The target was a DUF4296 domain-containing protein from an Ignavibacteria bacterium.

Its sequence: MKLLKYLGIILFAITLSSCSNGKVINDEEKFAALYVDLLISSEKNSGDINRVKSERQKIFSKYEVTPEEYKATLNYYSEKPDRWKEFFDRVNARIVALRKNNKV

The starting antibody Fv, numbered sequentially along each chain: VH: QVQLVQSGAEMKKPGSSVKVSCKASGGTFDRYRVDWVRQAPGQGLEWMGGIILSRGKTKYAEKFQGRLTITADRATNTAYMELSSLRFEDTAIYYCARSYRFPISPNEPEYWGQGTLVTVSS VL: DIVMTQSPLSLPVTPGEPASISCRSNQSEDLDIFYNDLNWYLQRPGQSPQVLIYFAMLRAPGVPDRFSGSGSGTDFTLKISRVEAEDVGVYYCMQKLLGIATFGPGTKVDIK

The two are predicted to dock like this:
Amino acid sequence: MKLLKYLGIILFAITLSSCSNGKVINDEEKFAALYVDLLISSEKNSGDINRVKSERQKIFSKYEVTPEEYKATLNYYSEKPDRWKEFFDRVNARIVALRKNNKV
Amino acid sequence: QVQLVQSGAEMKKPGSSVKVSCKASGGTFDRYRVDWVRQAPGQGLEWMGGIILSRGKTKYAEKFQGRLTITADRATNTAYMELSSLRFEDTAIYYCARSYRFPISPNEPEYWGQGTLVTVSS
Amino acid sequence: DIVMTQSPLSLPVTPGEPASISCRSNQSEDLDIFYNDLNWYLQRPGQSPQVLIYFAMLRAPGVPDRFSGSGSGTDFTLKISRVEAEDVGVYYCMQKLLGIATFGPGTKVDIK
């Protein structure tokens, strides 16, 4: 009985730790593409909060990225000004490319 | 460099309208966002609304919805705000600002106009 | 509506000393997935506002490195490592969300 109690507590602690930590996405182009899609969707649907939220879920599913992985990756880039700047340079390059293909 | 030049001070009566212009000198509003921000005497900055010219999309603060209209003329690089049904509390300095419409590096400077004083009095 | 707060609202400083200004948003973290779209502005007496910091931590061109920004989500800080006489004015934070911008109430920085 005591051992099952301790296993339950350990399992609960492990589960909470897993849920609060996402893996940093190493694919910089994939993450920049995800971020740009989120920006465009938020601008397009800004008048309808429910549609903003539902379209975001579709975009996360499209890139196979969890909200926890997204947050962890964004925190990684925003941790240092140089990383943040390089990330935004990549975001802007993608926006320019989308404009040339008439997608924004 | 780019300079935003606003129209001159206005004296208005309650119930009337005011139209303030903001012209980009040495630059353009195309591909940018233009915002209107006001500051009542002794008060802080208050965002009123903005326009993204390339998409023709406007957003207004809830408090100004129905009385504020933001427009732009691409041919003259001029943005406008028009505020109707003026009240005494609309007395303020009105600023325009140009920024990039998406998150960007600091290499895309933000510019502000000199401000336009609008005084509403009987 | 979104509410931005700043602390302190008035900040008397001695030249050469550090200064710190806090900004807080009551926005839902569910809605704000960009977290860091927070700017800092300085308005000197009789002047238009000027941007100091973009995206919580990126200095605008020409802004001295004594200015630094930090934070994310709902809590942000502007620091001045050594205040100079030219830093007098009112400091505003501003957050953008879904095309709407909201300014904080301002922090007046004065020389003591």

Every structure and outcome here came from a model's prediction, and none from the bench.

## Variant 1: heavy-chain 52 and 100

Heavy-chain I52L+Y100I was disfavored by the calculation. Ile52 had rested against target Glu43, which leucine only grazed, and position 100 lost its faint contact with target Asn92 and Ile95. Either substitution could have been responsible, and the starting antibody remained the working design.

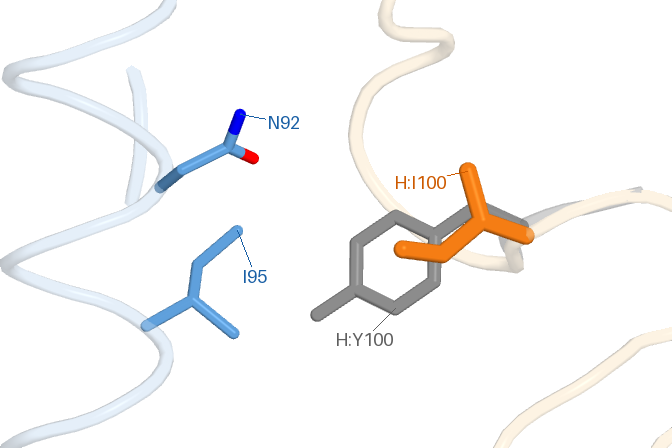
Heavy-chain Y100I near target Asn92 and Ile95, with the old side chain gray, the new one orange and target residues blue. Dashes in these pictures mark polar contacts in a single prediction; the text follows the consensus of the predictions, so the two can differ.

## Variant 2: heavy-chain 104

With heavy-chain I104P, predicted affinity increased. Isoleucine had merely brushed target Phe88 and Asn92, whereas proline made a backbone hydrogen bond to Asn92. Its ring restricts the backbone and perhaps held CDR-H3 in a suitable shape. Pro104 entered the working design.

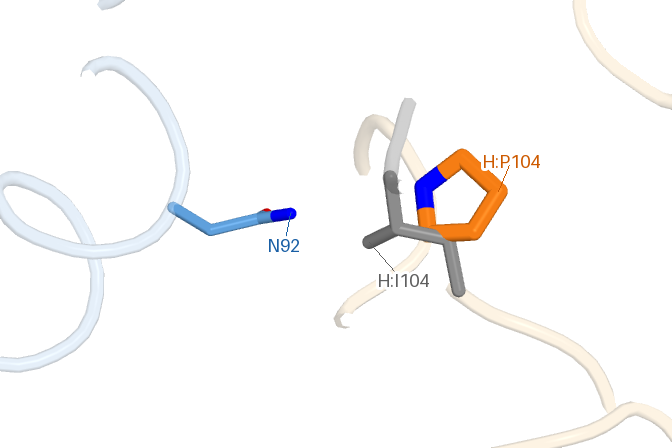
Heavy-chain I104P beside target Asn92.

## Variant 3: heavy-chain 102

Heavy-chain F102L weakened the modelled interaction and was dropped. Phenylalanine had spanned target Leu39, Ile40, Glu43 and Ile95, while leucine kept only Ile95. Being hydrophobic was apparently not enough: this patch seemed to need the broad ring.

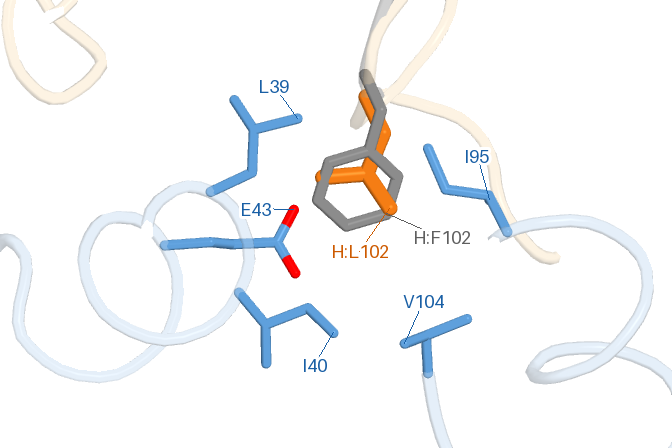
Heavy-chain F102L among target Leu39, Ile40, Glu43 and Ile95.

## Variant 4: heavy-chain 31

Heavy-chain R31D left predicted affinity about the same. In CDR-H1, arginine had placed a positive charge beside target Arg99, and aspartate formed a salt bridge instead. The cost of stripping water from those charges may have offset the gain, and heavy-chain Phe102 also lost target Leu39. Arg31 stayed.

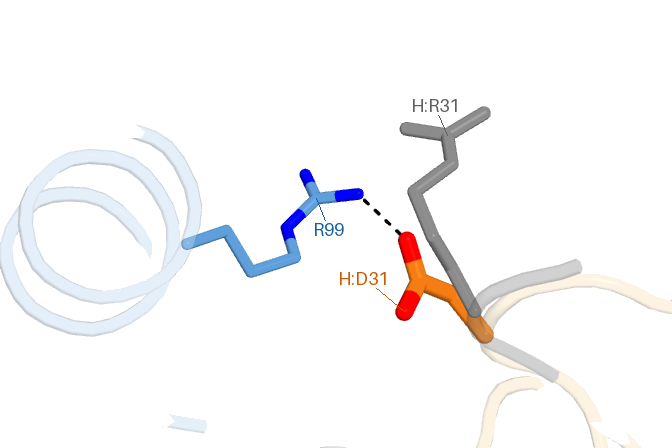
Heavy-chain R31D beside target Arg99.

## Variant 5: heavy-chain 101 and 103

Heavy-chain R101Q+P103I was computed to be roughly neutral. Glutamine reduced the salt bridge with target Glu43 to a hydrogen bond. Isoleucine kept target Phe88 and traded Leu39 for Val91 and Asn92. A loss and a gain may have cancelled, and the pair was not adopted.

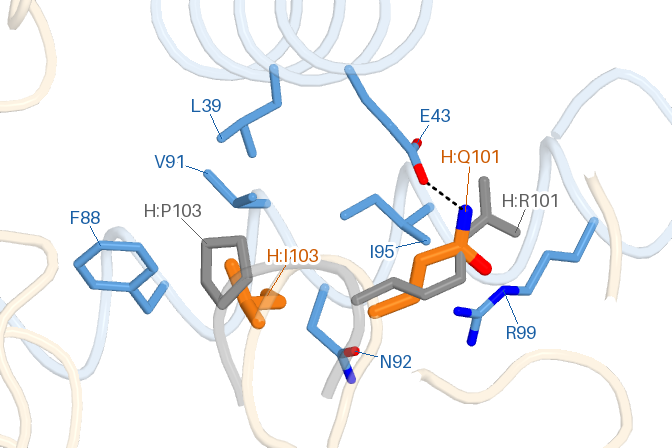
Heavy-chain R101Q+P103I with target Leu39, Glu43, Phe88, Val91 and Asn92.

## Variant 6: CDR-H3 and CDR-L2

The modelled interface deteriorated sharply with heavy-chain P106K + light-chain F55L+L58M. Lysine gained a salt bridge to target Asp89. However, light-chain Leu55 no longer lay against target Trp84, despite keeping the backbone hydrogen bond, and Met58 lost target Lys85. Lost aromatic packing was one plausible cause, and all three were discarded.

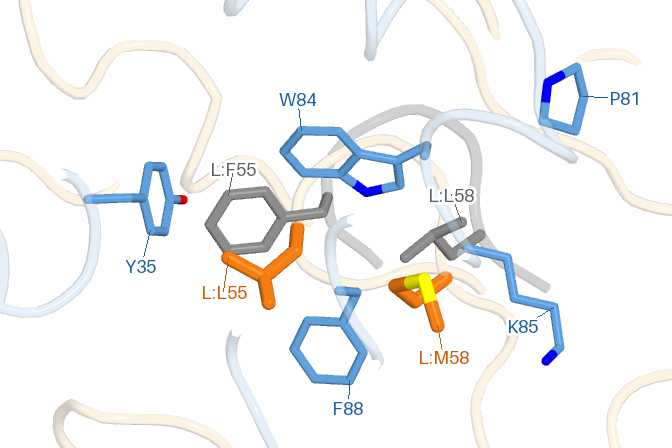
Light-chain F55L+L58M around target Trp84, Lys85 and Phe88.

## Variant 7: three loops

Heavy-chain F102W + light-chain Y35F+L58V was strongly disfavored by the calculation and set aside. The antibody shifted, and the bulkier Trp102 retained only target Glu43. Light-chain residue 35 moved from target Lys71 and Leu74 to the helix bearing Leu38 and Leu39, while Val58 left target Trp84, Lys85 and Phe88. So much rearrangement obscured each substitution's part.

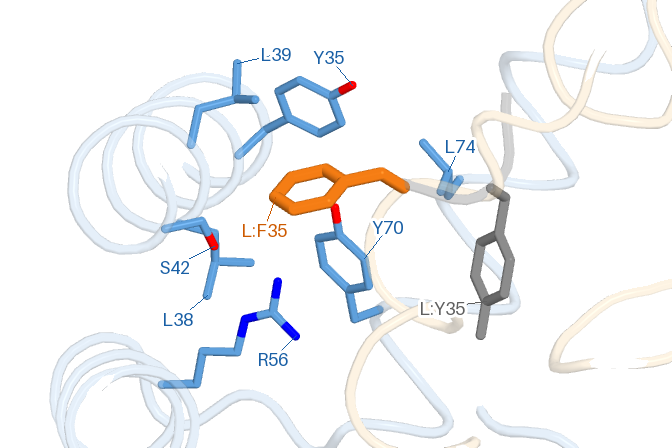
Light-chain Y35F with target Tyr35, Leu38, Leu39, Ser42 and Leu74.

## Variant 8: heavy-chain 59 and 101

Predicted affinity decreased with heavy-chain K59Y+R101I. Tyrosine still hydrogen-bonded to target Ser46, but no longer to its backbone. Isoleucine, being uncharged, could not replace the salt bridge to target Glu43. Either polar loss might have mattered, and the working design stood.

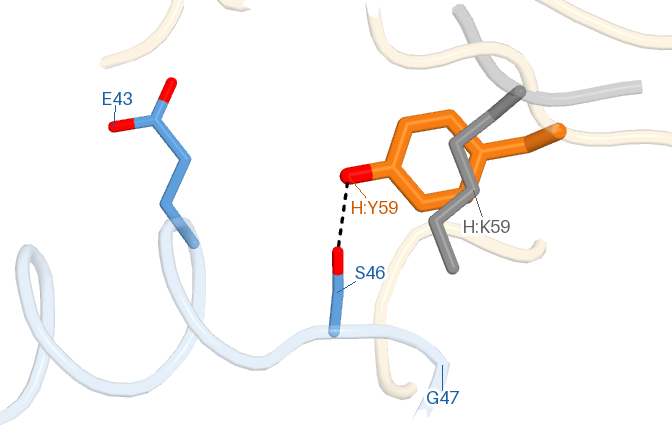
Heavy-chain K59Y near target Glu43, Ser46 and Gly47.

## Variant 9: light-chain 57

Light-chain M57Y alone made the modelled interaction much weaker. Methionine had nestled against target Ser78, Pro81 and Trp84, while tyrosine just skimmed Ser78. A flexible side chain probably followed this surface in a way a rigid ring could not. Met57 was retained.

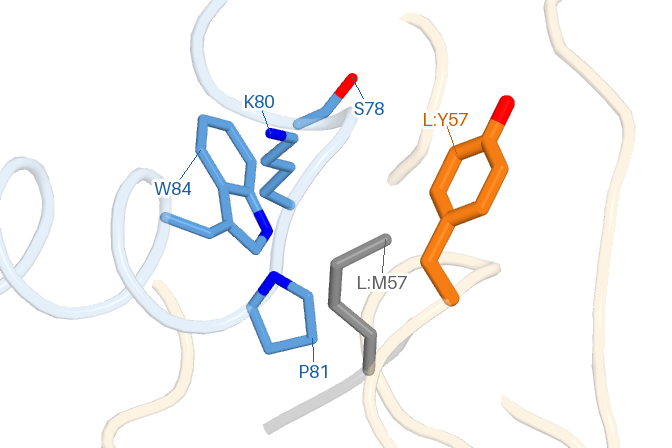
Light-chain M57Y beside target Ser78, Pro81 and Trp84.

## Variant 10: CDR-H3 and light-chain 58

Heavy-chain P104K+S105A + light-chain L58N was computed to be highly unfavorable and went no further. The antibody could not be placed reliably, so its new contacts were unknown. It had given up heavy-chain Pro104, which bonded to target Asn92, and light-chain Leu58, which covered target Trp84, Lys85 and Phe88. Polar asparagine plausibly suited that aromatic patch poorly.

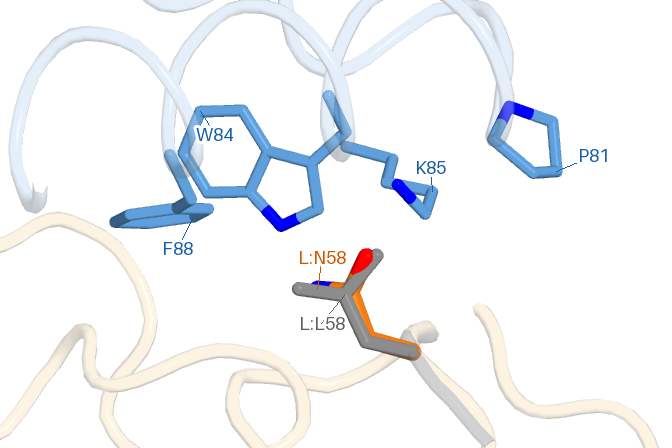
Light-chain L58N, laid onto the earlier design's pose, near target Pro81, Trp84, Lys85 and Phe88.

## Variant 11: CDR-H1 and CDR-L2

With heavy-chain R31F + light-chain F55Y+M57W, predicted affinity decreased steeply. The pose changed, bringing heavy-chain Phe31 onto target Asn92, Ile95 and Val96, while light-chain positions 55, 57 and 58 all let go of target Trp84. A ring at 57 was again a suspect, though not isolated here. Nothing was carried forward.

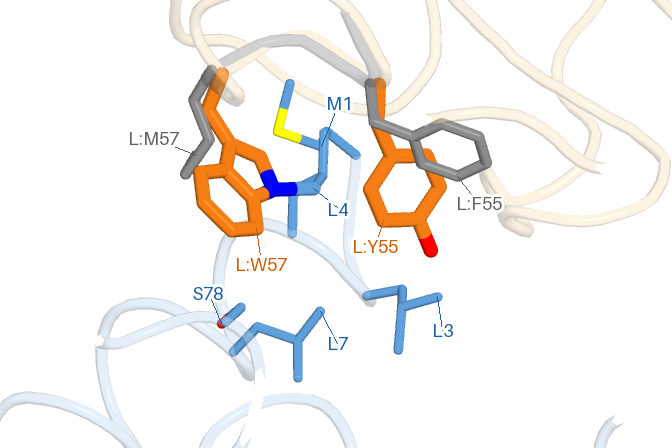
Light-chain F55Y+M57W, with the old binder laid onto the new pose, near target Met1, Leu3, Leu4, Leu7 and Ser78.

## Variant 12: heavy-chain 104 and 105

The calculation disfavored heavy-chain P104Y+S105G. Tyrosine leaned on target Phe88 but lacked the backbone bond to Asn92, and glycine made no lasting contact. Removing proline while adding glycine may have loosened the loop. Neither was kept.

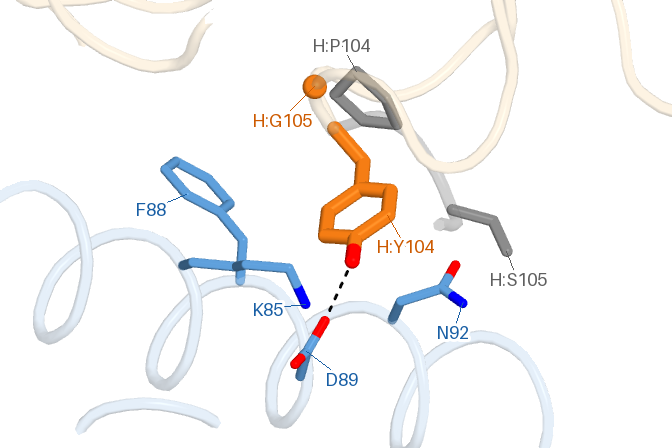
Heavy-chain P104Y+S105G near target Phe88 and Asn92.

## Variant 13: heavy-chain 31, 53 and 106

Heavy-chain R31D+L53P+P106L improved the modelled interface. Asp31 made both a salt bridge and a backbone hydrogen bond to target Arg99. Leu106 settled against target Lys85, whose long side chain offers nonpolar surface, while position 53 had no stable contact before or after. Since R31D alone had been neutral, at least one companion probably contributed. All three joined the working design.

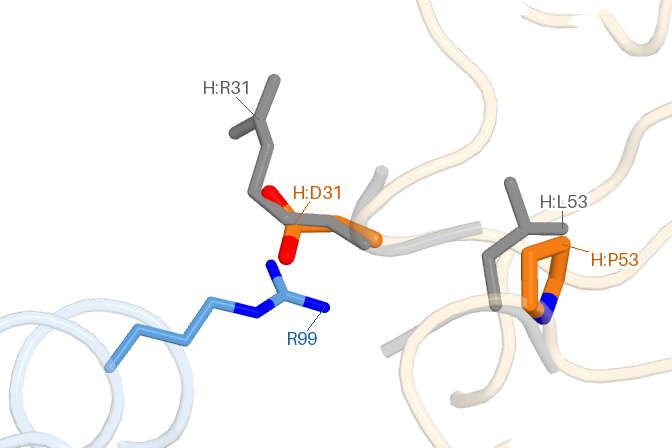
Heavy-chain R31D+L53P with target Arg99.

## Variant 14: CDR-H3 and CDR-L1

The modelled interaction became far weaker with heavy-chain F102M + light-chain E29Y, and both were dropped. Methionine held target Ile40 and Ile95 but lost Leu39 and Glu43, echoing the earlier leucine. Tyrosine, meanwhile, removed the salt bridge from light-chain Glu29 to target Lys71.

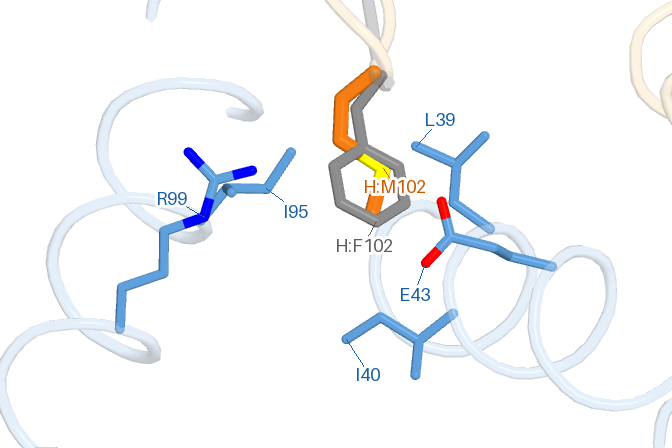
Heavy-chain F102M among target Leu39, Ile40, Glu43 and Ile95.

## Variant 15: heavy-chain 101 and 103

Heavy-chain R101K+P103A was computed to be unfavorable. Lysine preserved the charge yet lost the salt bridge to target Glu43, suggesting that arginine's reach or forked tip mattered. Alanine kept target Phe88 but not Leu39. The working design was unchanged.

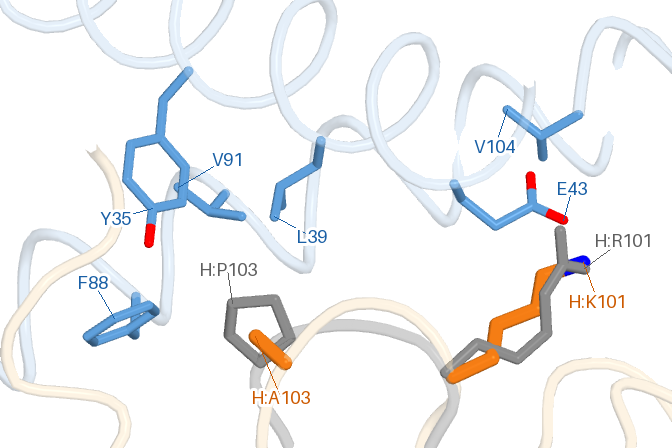
Heavy-chain R101K+P103A near target Leu39, Glu43 and Phe88.

## Variant 16: light-chain 34, 36 and 58

Under light-chain F34D+N36Q+L58Y, the modelled interface deteriorated greatly. Phe34 had covered target Tyr35, Leu38, Leu39 and Ser42, and aspartate held none of them, as might be expected of a charge facing a largely hydrophobic patch. Position 36 remained marginal, and Tyr58 lost target Pro81 and Trp84. The set was discarded.

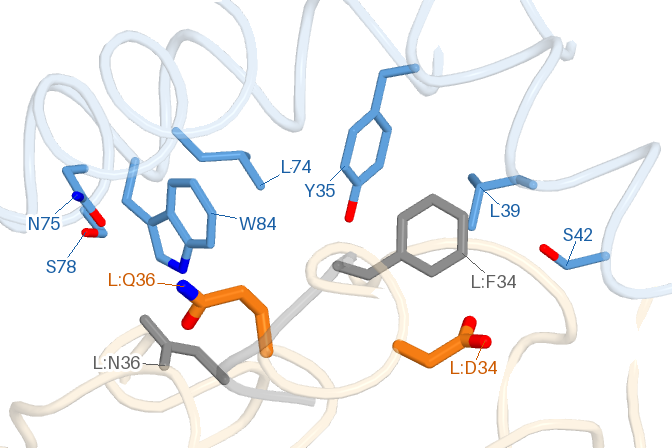
Light-chain F34D+N36Q with target Tyr35, Leu39, Ser42, Leu74 and Asn75.

## Variant 17: heavy-chain 103 and light-chain 35

Heavy-chain P103I + light-chain Y35K strengthened the modelled interaction. Isoleucine again reached target Phe88, Val91 and Asn92, and neighboring Pro104 gained contact with Phe88. Lysine kept target Leu74 but lost a hydrogen bond to Asn75. Isoleucine's packing may have paid off with heavy-chain Arg101 present, although neither substitution was tested alone. Both were carried forward.

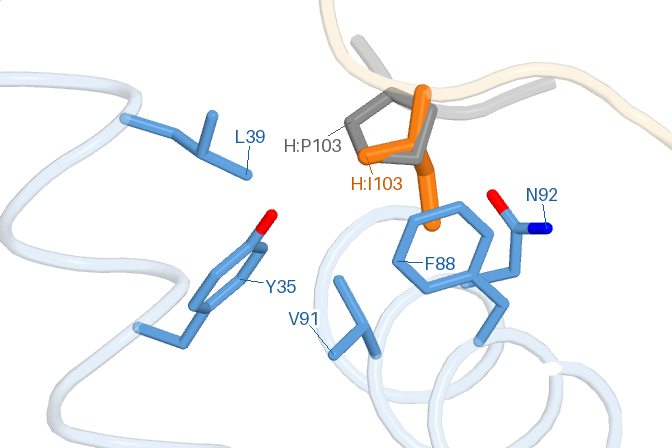
Heavy-chain P103I among target Leu39, Phe88, Val91 and Asn92.

## Variant 18: CDR-H2, CDR-L1 and CDR-L3

Heavy-chain I52T + light-chain I33Y+L98S made little difference to predicted affinity. Tyr33 exchanged target Leu38 for packing against Phe60, Tyr70 and Lys71, but the smaller Thr52 and Ser98 withdrew from target Glu43 and Val52, respectively. These changes may have balanced, and none was kept.

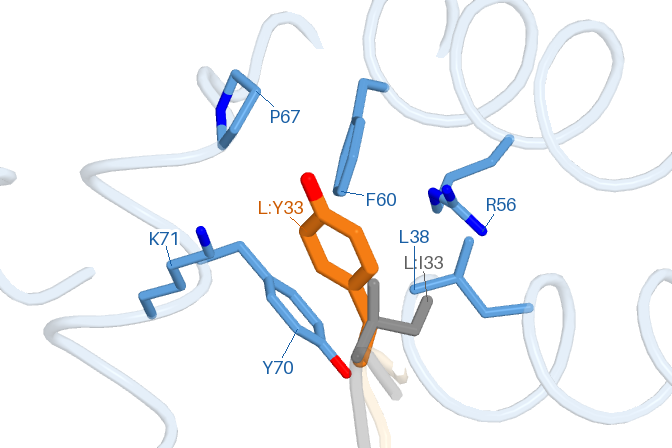
Light-chain I33Y with target Leu38, Arg56, Phe60, Tyr70 and Lys71.

## The final design and the target's preferences

The best design carried heavy-chain R31D+L53P+P103I+I104P+P106L + light-chain Y35K, and the calculation strongly favored it over the start.

Its sequence: VH: QVQLVQSGAEMKKPGSSVKVSCKASGGTFDDYRVDWVRQAPGQGLEWMGGIIPSRGKTKYAEKFQGRLTITADRATNTAYMELSSLRFEDTAIYYCARSYRFIPSLNEPEYWGQGTLVTVSS VL: DIVMTQSPLSLPVTPGEPASISCRSNQSEDLDIFKNDLNWYLQRPGQSPQVLIYFAMLRAPGVPDRFSGSGSGTDFTLKISRVEAEDVGVYYCMQKLLGIATFGPGTKVDIK

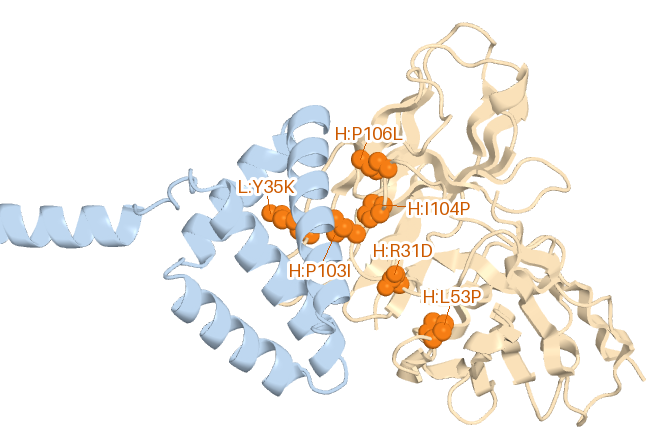
The final complex, with the target pale blue, the binder pale orange and side chains that differ from the start as orange spheres.

So what did this target want? On the heavy-chain side, the predictions favored phenylalanine at 102 across target Leu39, Ile40, Glu43 and Ile95, and proline at 104, bonded to target Asn92. With evidence only from combinations, they also favored Arg101 facing target Glu43 and aliphatic residues at 103 and 106 along the target helix from Lys85 to Asn92. Heavy-chain Asp31 paired with target Arg99 but brought no gain alone.

On the light-chain side, they favored flexible Met57, probably supported by Phe55 and Leu58, around target Trp84, and aromatic Phe34 against target Tyr35, Leu38 and Leu39. They argued against rings at light-chain 57, replacing heavy-chain Phe102 and, less directly, putting polar groups on these hydrophobic patches. A new salt bridge did not rescue a variant that had lost part of this packing.